Scientist: The target is a NirD/YgiW/YdeI family stress tolerance protein: MKGLIFSGLCFLSLPAFSENDLPLPSPPASAEAHDYKKQSIEQVIDSGDDDELVRLSGQIIKKLRCSIYLFRDKTGEIQIQIKNDDIPKKGLLFRSPTIIKGEVTKDPNKPIVVEADKILYVF

The starting binder is a nanobody of 116 residues: QVQLQESGGGLVQAGGSLRLSCAASGNIISKYGMGWYRQAPGKEREFVAGIKDGTTEYADSVKGRFTISRDNAKNTVYLQMNSLKPEDTAVYYCAAISEKSDEAYWGQGTQVTVSS

Here is the predicted structure of the unmutated complex.
Amino acid sequence: MKGLIFSGLCFLSLPAFSENDLPLPSPPASAEAHDYKKQSIEQVIDSGDDDELVRLSGQIIKKLRCSIYLFRDKTGEIQIQIKNDDIPKKGLLFRSPTIIKGEVTKDPNKPIVVEADKILYVF
Amino acid sequence: QVQLQESGGGLVQAGGSLRLSCAASGNIISKYGMGWYRQAPGKEREFVAGIKDGTTEYADSVKGRFTISRDNAKNTVYLQMNSLKPEDTAVYYCAAISEKSDEAYWGQGTQVTVSS
Repeated sequence: MKGLIFSGLCFLSLPAFSENDLPLPSPPASAEAHDYKKQSIEQVIDSGDDDELVRLSGQIIKKLRCSIYLFRDKTGEIQIQIKNDDIPKKGLLFRSPTIIKGEVTKDPNKPIVVEADKILYVF
Repeated sequence: QVQLQESGGGLVQAGGSLRLSCAASGNIISKYGMGWYRQAPGKEREFVAGIKDGTTEYADSVKGRFTISRDNAKNTVYLQMNSLKPEDTAVYYCAAISEKSDEAYWGQGTQVTVSS
């Protein structure tokens, strides 16, 4: 009987809470992270943080490659990632006034990308 | 459901004018953003002009030459196109777009051809 994979796996799950009146964990910041900060492309590039939630106002110019699009406002251009499942049912509109709500991805050796969560058209 | 019908396209000399109309079924013009788009052969469909809640927007290439307007009583949107250039040659589409429901309705298009 060598199947004594001991119930020790159950012990991994429970660091004890301290009884010394540690504060309760704060609610996850995700409730506030639903707020997308209005920014220009230049602001995202120059001073935006990795993983920041942003609201961009501009136009989709062209598809660059699979799921990657060029987005432009008055301050510059940035790549956006739009997953196929996130494309509106009626398709993407190019050079149309467009609001992108998404998350910034900064990688030192790659172009900055905004991963789109939502695409909104005005007209 | 929503149906859009463009009219007023045709052949015109450079420097001329055309007025496009978009008649909509149902009472949607005050409820939706209304826009004009165009598509030349081999190019993607591009924004020309839009109107929503009294606010208008224009593509840079048409500012000062084109005017979008609406008549809610006739449920119709217009595009007045002045000082036409050969590069304005395209099929022009009317669109009704709702950001709340991801709905977009398109007309069948009207051809505009500007000869030099």

Where do they meet?

Colleague: At the target's C-terminal end, around Y121 and F123, and along its loop from K90 to P97. Binder F47, K52, E57 and I97 gather around target F123, while binder Y37 hydrogen-bonds to that residue's backbone and to target S96. Binder E44, A104 and W106 rest against target F94, K90 and L93, respectively. Numbering is sequential along each chain and follows no antibody scheme. All structures and binding outcomes here are computed, not measured.

Scientist: Does G33M, in CDR1, hurt or help binding to the target?

Colleague: It is predicted to hurt. Binder G33 only grazes target V122 and F123, and with methionine the binder has no reliable placement. There may be too little room for a side chain.

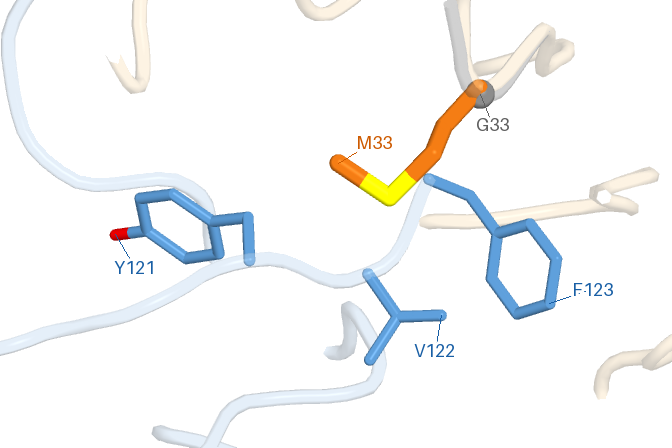
G33M laid onto the earlier design's pose, with the old residue gray, the new one orange and target Y121, V122 and F123 blue. These views use one predicted model apiece and draw its polar contacts as dashes; the text counts only contacts that most of the models share.

Scientist: Can E57F, in CDR2, be regarded as beneficial for engaging the target?

Colleague: No, it is predicted to be inconsequential. Glutamate and phenylalanine both lie against target F123, so an aromatic ring seems to add little to the existing contact. The binder keeps E57.

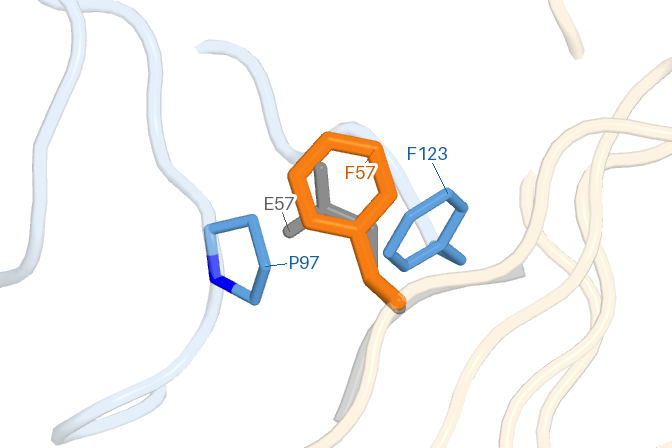
E57F with target P97 and F123.

Scientist: Does G50K, also in CDR2, do anything to binding at all?

Colleague: Yes, it weakens predicted binding. Binder G50 lightly brushes target F123, and the lysine candidate has no dependable pose. A long, charged side chain probably fits poorly beside that nonpolar ring.

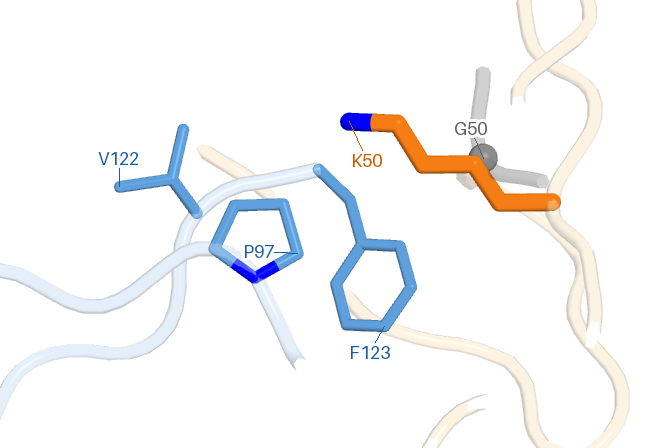
G50K with target P97, V122 and F123.

Scientist: Is G50F an improvement or a regression over the best design so far?

Colleague: A large regression in predicted binding. Phenylalanine might suit target F123 chemically, but glycine's light contact gives way to an uncertain placement. Since lysine also loses here, size looks like the problem.

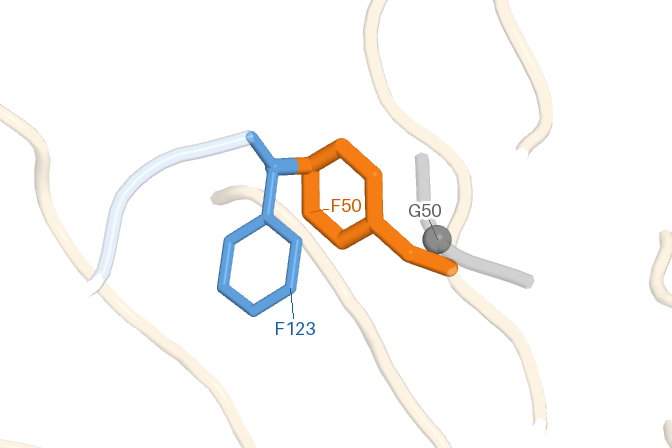
G50F with target F123.

Scientist: Back in CDR1, does G33V hurt or help?

Colleague: It hurts in the predictions. Where glycine skims target V122 and F123, valine leaves no convincing pose. Both a short branched side chain and a long flexible one lose, suggesting tight space or a backbone shape that needs glycine.

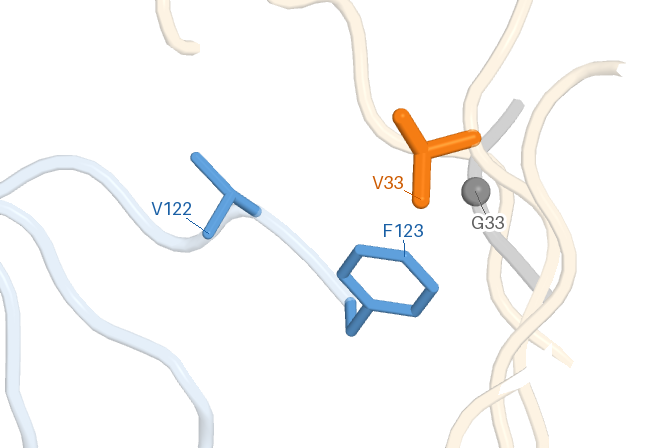
G33V with target V122 and F123.

Scientist: Is Y105H, in CDR3, beneficial?

Colleague: No, predicted binding is about the same. The tyrosine has no steady contact with the target, and histidine only just reaches target K90, apparently too lightly to matter.

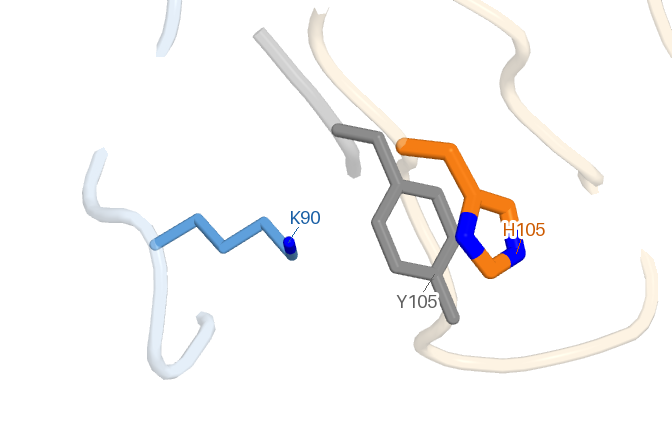
Y105H with target K90.

Scientist: Does Y105Q do anything to binding?

Colleague: Not really, it's predicted to be neutral. Neither the aromatic tyrosine nor the polar glutamine holds a lasting contact with the target.

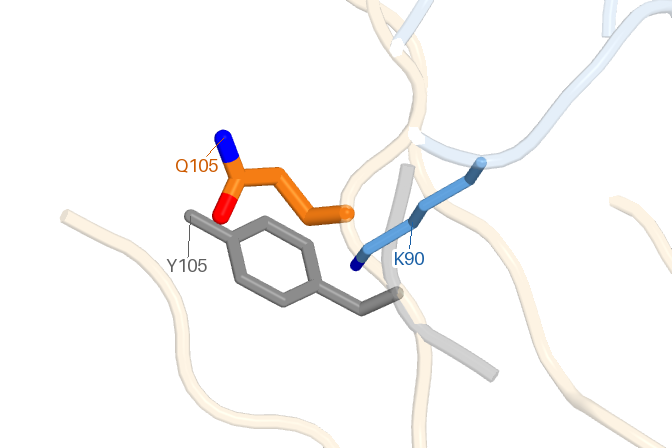
Y105Q with target K90.

Scientist: And is Y105V an improvement or a regression?

Colleague: Neither; its computed binding is on par. Valine, like tyrosine, makes no consistent target contact. This position probably tolerates such different side chains because it lies outside the working interface. The starting design remains the best design so far.

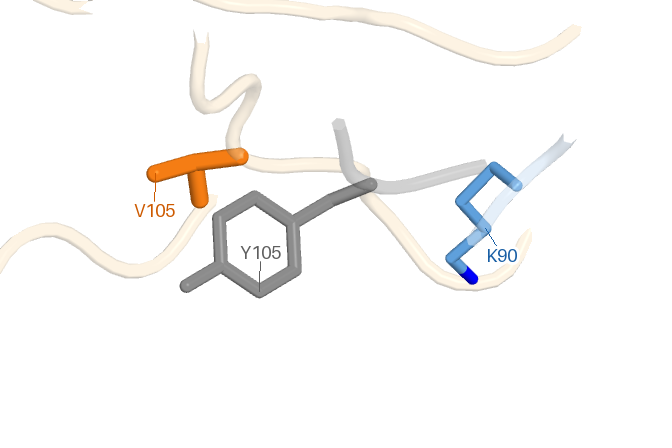
Y105V with target K90.

Scientist: Tell me whether D102E, in CDR3, hurts or helps.

Colleague: It helps predicted binding greatly, and this candidate becomes the best design so far. Aspartate has no steady target contact, whereas glutamate, one methylene longer, just reaches target K118 and Y121. The pose shifts too. Binder E44 moves from target F94 to R95, binder Y37 leaves target L93, and binder F47 leaves target S96. Binder K63 also approaches target K74, a pairing of like charges. The extra reach may favor the new seating, though these contacts alone don't explain so large a gain.

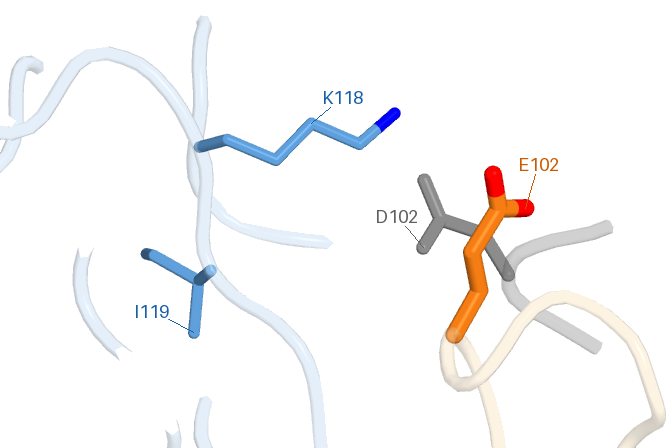
D102E with target K118 and I119.

Scientist: With D102E carried forward, can I97E, in CDR3, be considered beneficial?

Colleague: No, it is predicted to be highly detrimental. Binder I97 nestles against target Y121, V122 and F123, and glutamate leaves no reliable pose. The likely cost is burying a charge in a hydrophobic patch.

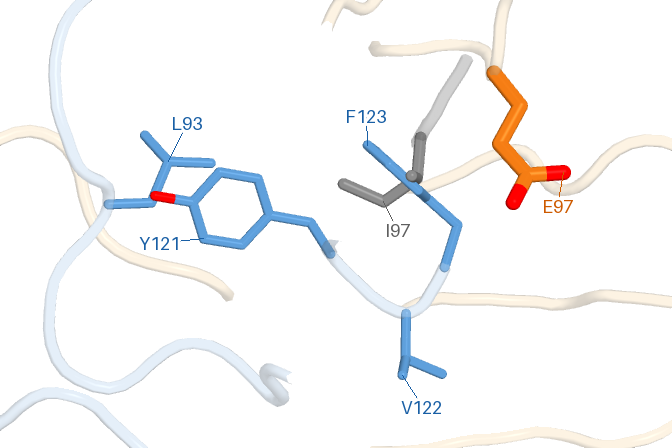
I97E with target L93, Y121, V122 and F123.

Scientist: Does G50L, in CDR2, affect binding at all?

Colleague: Yes, it sharply weakens predicted binding. Glycine sits just within reach of target F123, and with leucine the placement becomes uncertain. Charged, aromatic and aliphatic replacements all lose here, which points to a lack of room.

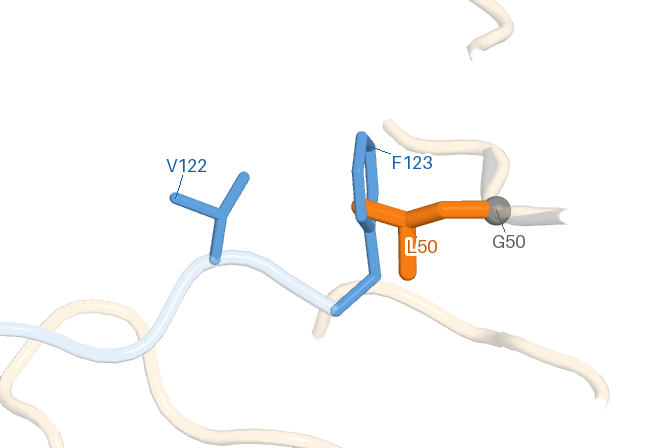
G50L laid onto the earlier design's pose, with target V122 and F123.

Scientist: Is S101I, in CDR3, an improvement or a regression over the best design so far?

Colleague: A predicted regression. Binder S101 lies against target L120 and Y121 and hydrogen-bonds to the Y121 backbone through both its own backbone and its hydroxyl. Isoleucine instead touches target P88, L93 and Y121 without those bonds. Binder E44 also leaves target R95, and binder K63 moves away from target K74. The new hydrophobic contact apparently doesn't repay what is lost.

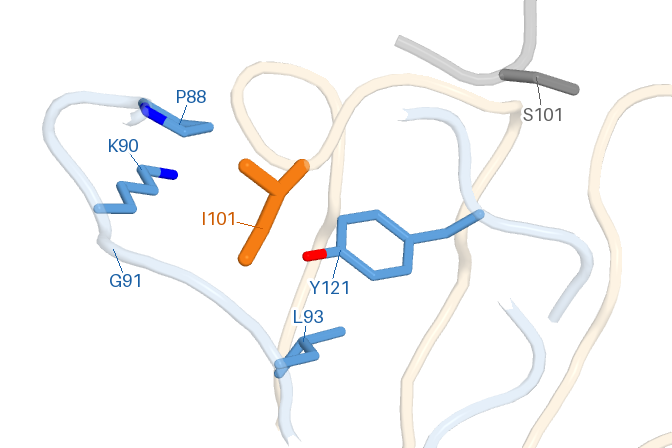
S101I with the old binder laid onto the new pose, showing target P88, K90, G91, L93 and Y121.

Scientist: Does the neighboring change K100R hurt or help?

Colleague: It hurts predicted binding badly. Neither lysine nor arginine contacts the target steadily, yet the pose shifts. Binder Y37 regains target L93 and binder F47 regains target S96, while binder E44 and K63 part from target R95 and K74. That partly reverses the rearrangement seen with D102E, perhaps through an altered CDR3 shape.

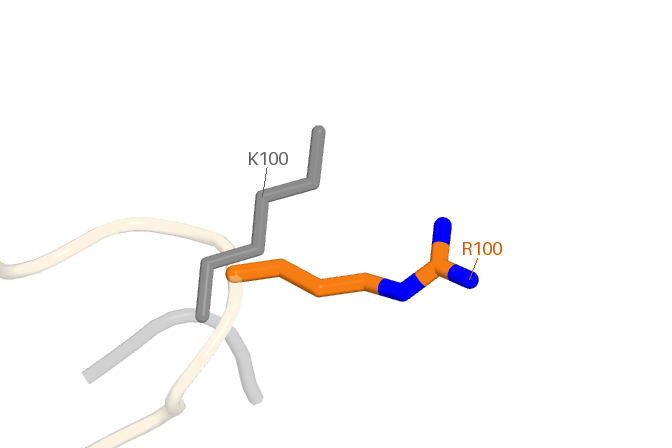
K100R with the old binder laid onto the new pose and no target residue close enough to draw.

Scientist: Is D53G, in CDR2, beneficial for engaging the target?

Colleague: No, it is expected to be strongly detrimental. Neither residue has a stable target contact, but the binder shifts, gaining and losing the same contacts as with K100R. Glycine may loosen the loop; no direct contact accounts for the result.

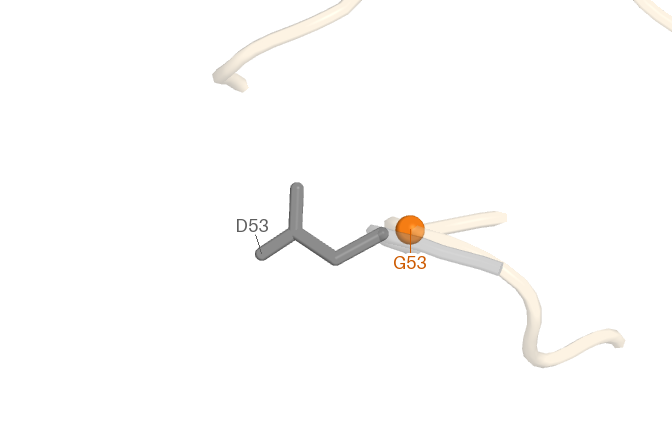
D53G, with no target residue near enough to be shown.

Scientist: Does E102A, in CDR3, do anything to binding?

Colleague: Yes, modelled binding is much weaker. Alanine gives up glutamate's light touch on target K118 and Y121, and the pose moves. Binder Y37, E44 and F47 return to target L93, F94 and S96, respectively. Binder Y37 stops resting against target S96, and binder E44 and K63 leave target R95 and K74. Since aspartate and alanine both fare far worse, glutamate's length seems important, possibly together with its charge.

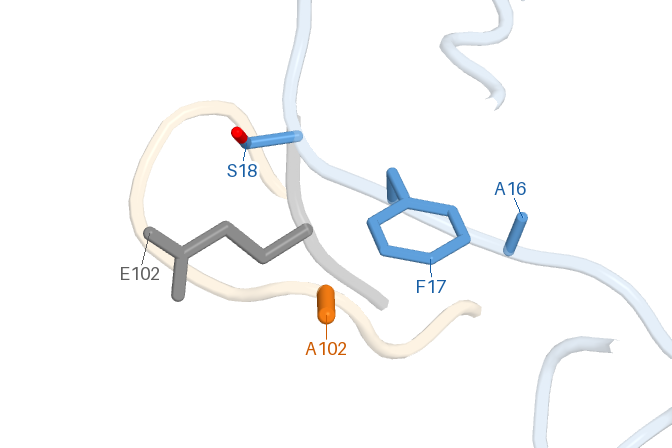
E102A with the old binder laid onto the new pose, showing target A16, F17 and S18.

Scientist: Is I51V, in CDR2, an improvement or a regression?

Colleague: A large regression, by prediction. Both isoleucine and valine only graze target F123, but the pose shifts and binder E44 loses target R95. The local contacts don't explain it; perhaps the larger side chain supports CDR2 from within.

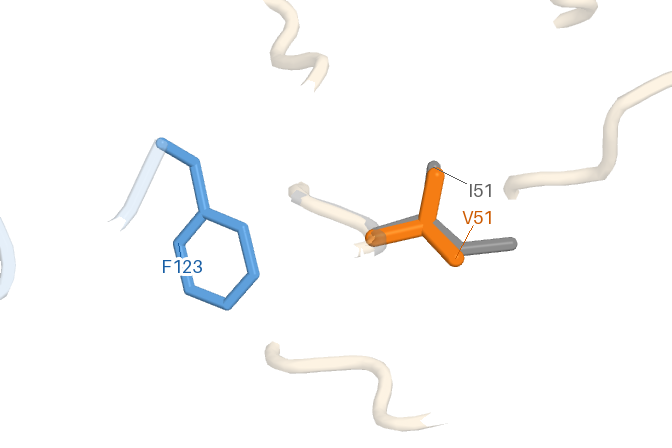
I51V with the old binder laid onto the new pose, showing target F123.

Scientist: Does E103D, in CDR3, hurt or help?

Colleague: It is predicted to help, and the change is kept. Binder E103 lies against target K90 and forms a salt bridge with it, while the shorter aspartate has no steady target contact. In exchange, binder I97 and S101 gain contact with target L93, and binder E99 forms a backbone-to-backbone hydrogen bond with target Y121. Releasing the salt bridge may let CDR3 settle more snugly.

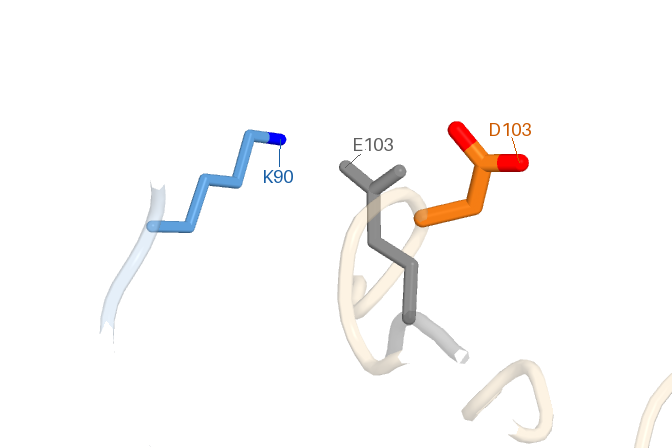
E103D with target K90.

Scientist: Which design is best overall?

Colleague: The one carrying D102E and E103D: QVQLQESGGGLVQAGGSLRLSCAASGNIISKYGMGWYRQAPGKEREFVAGIKDGTTEYADSVKGRFTISRDNAKNTVYLQMNSLKPEDTAVYYCAAISEKSEDAYWGQGTQVTVSS

It is predicted to bind far better than the starting design, and its interface is modelled with confidence.

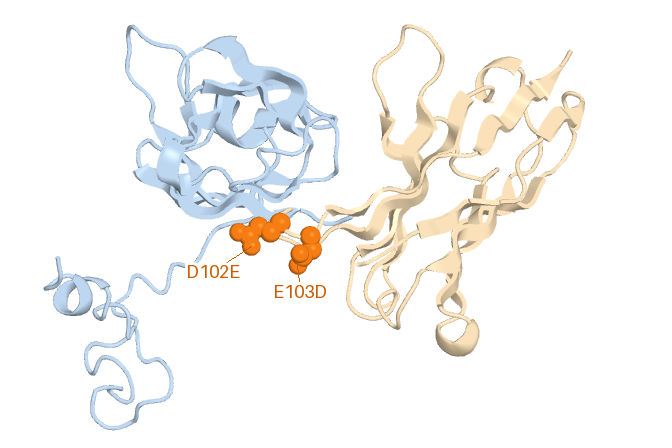
The whole final complex, with the target pale blue, the binder pale orange and the side chains from D102E and E103D as orange spheres.

Scientist: So what does this target want from a binder?

Colleague: The predictions favor nonpolar and aromatic packing around its C-terminal end. Binder I97 supplies a hydrophobic side chain for target L93, Y121 and F123, and binder Y37, F47, K52 and E57 help enclose F123. Polar contacts surround that core. Binder Y37 and R45 hydrogen-bond to target S96 and to the backbones of target F123 and F94, respectively. Binder E44 rests on target R95, and binder D60 forms a salt bridge with target K74, although binder K63 puts a like charge nearby. No candidate tests these framework positions.

In the binder's CDR3, the predictions favor a small hydrogen-bonding serine at 101, the longer glutamate at 102 and the shorter aspartate at 103. In that arrangement, binder E99 pairs its backbone with target Y121, binder S101 bonds to the backbone of target G91, and binder E102 makes a backbone hydrogen bond to target K90.

They disfavor added bulk at binder G33 and G50, a negative charge at 97 and isoleucine at 101. Binder I51, D53 and K100 are also best retained, since changing them shifts the modelled pose despite their having little or no target contact. Binder positions 57 and 105 accept the replacements tried, with no predicted gain.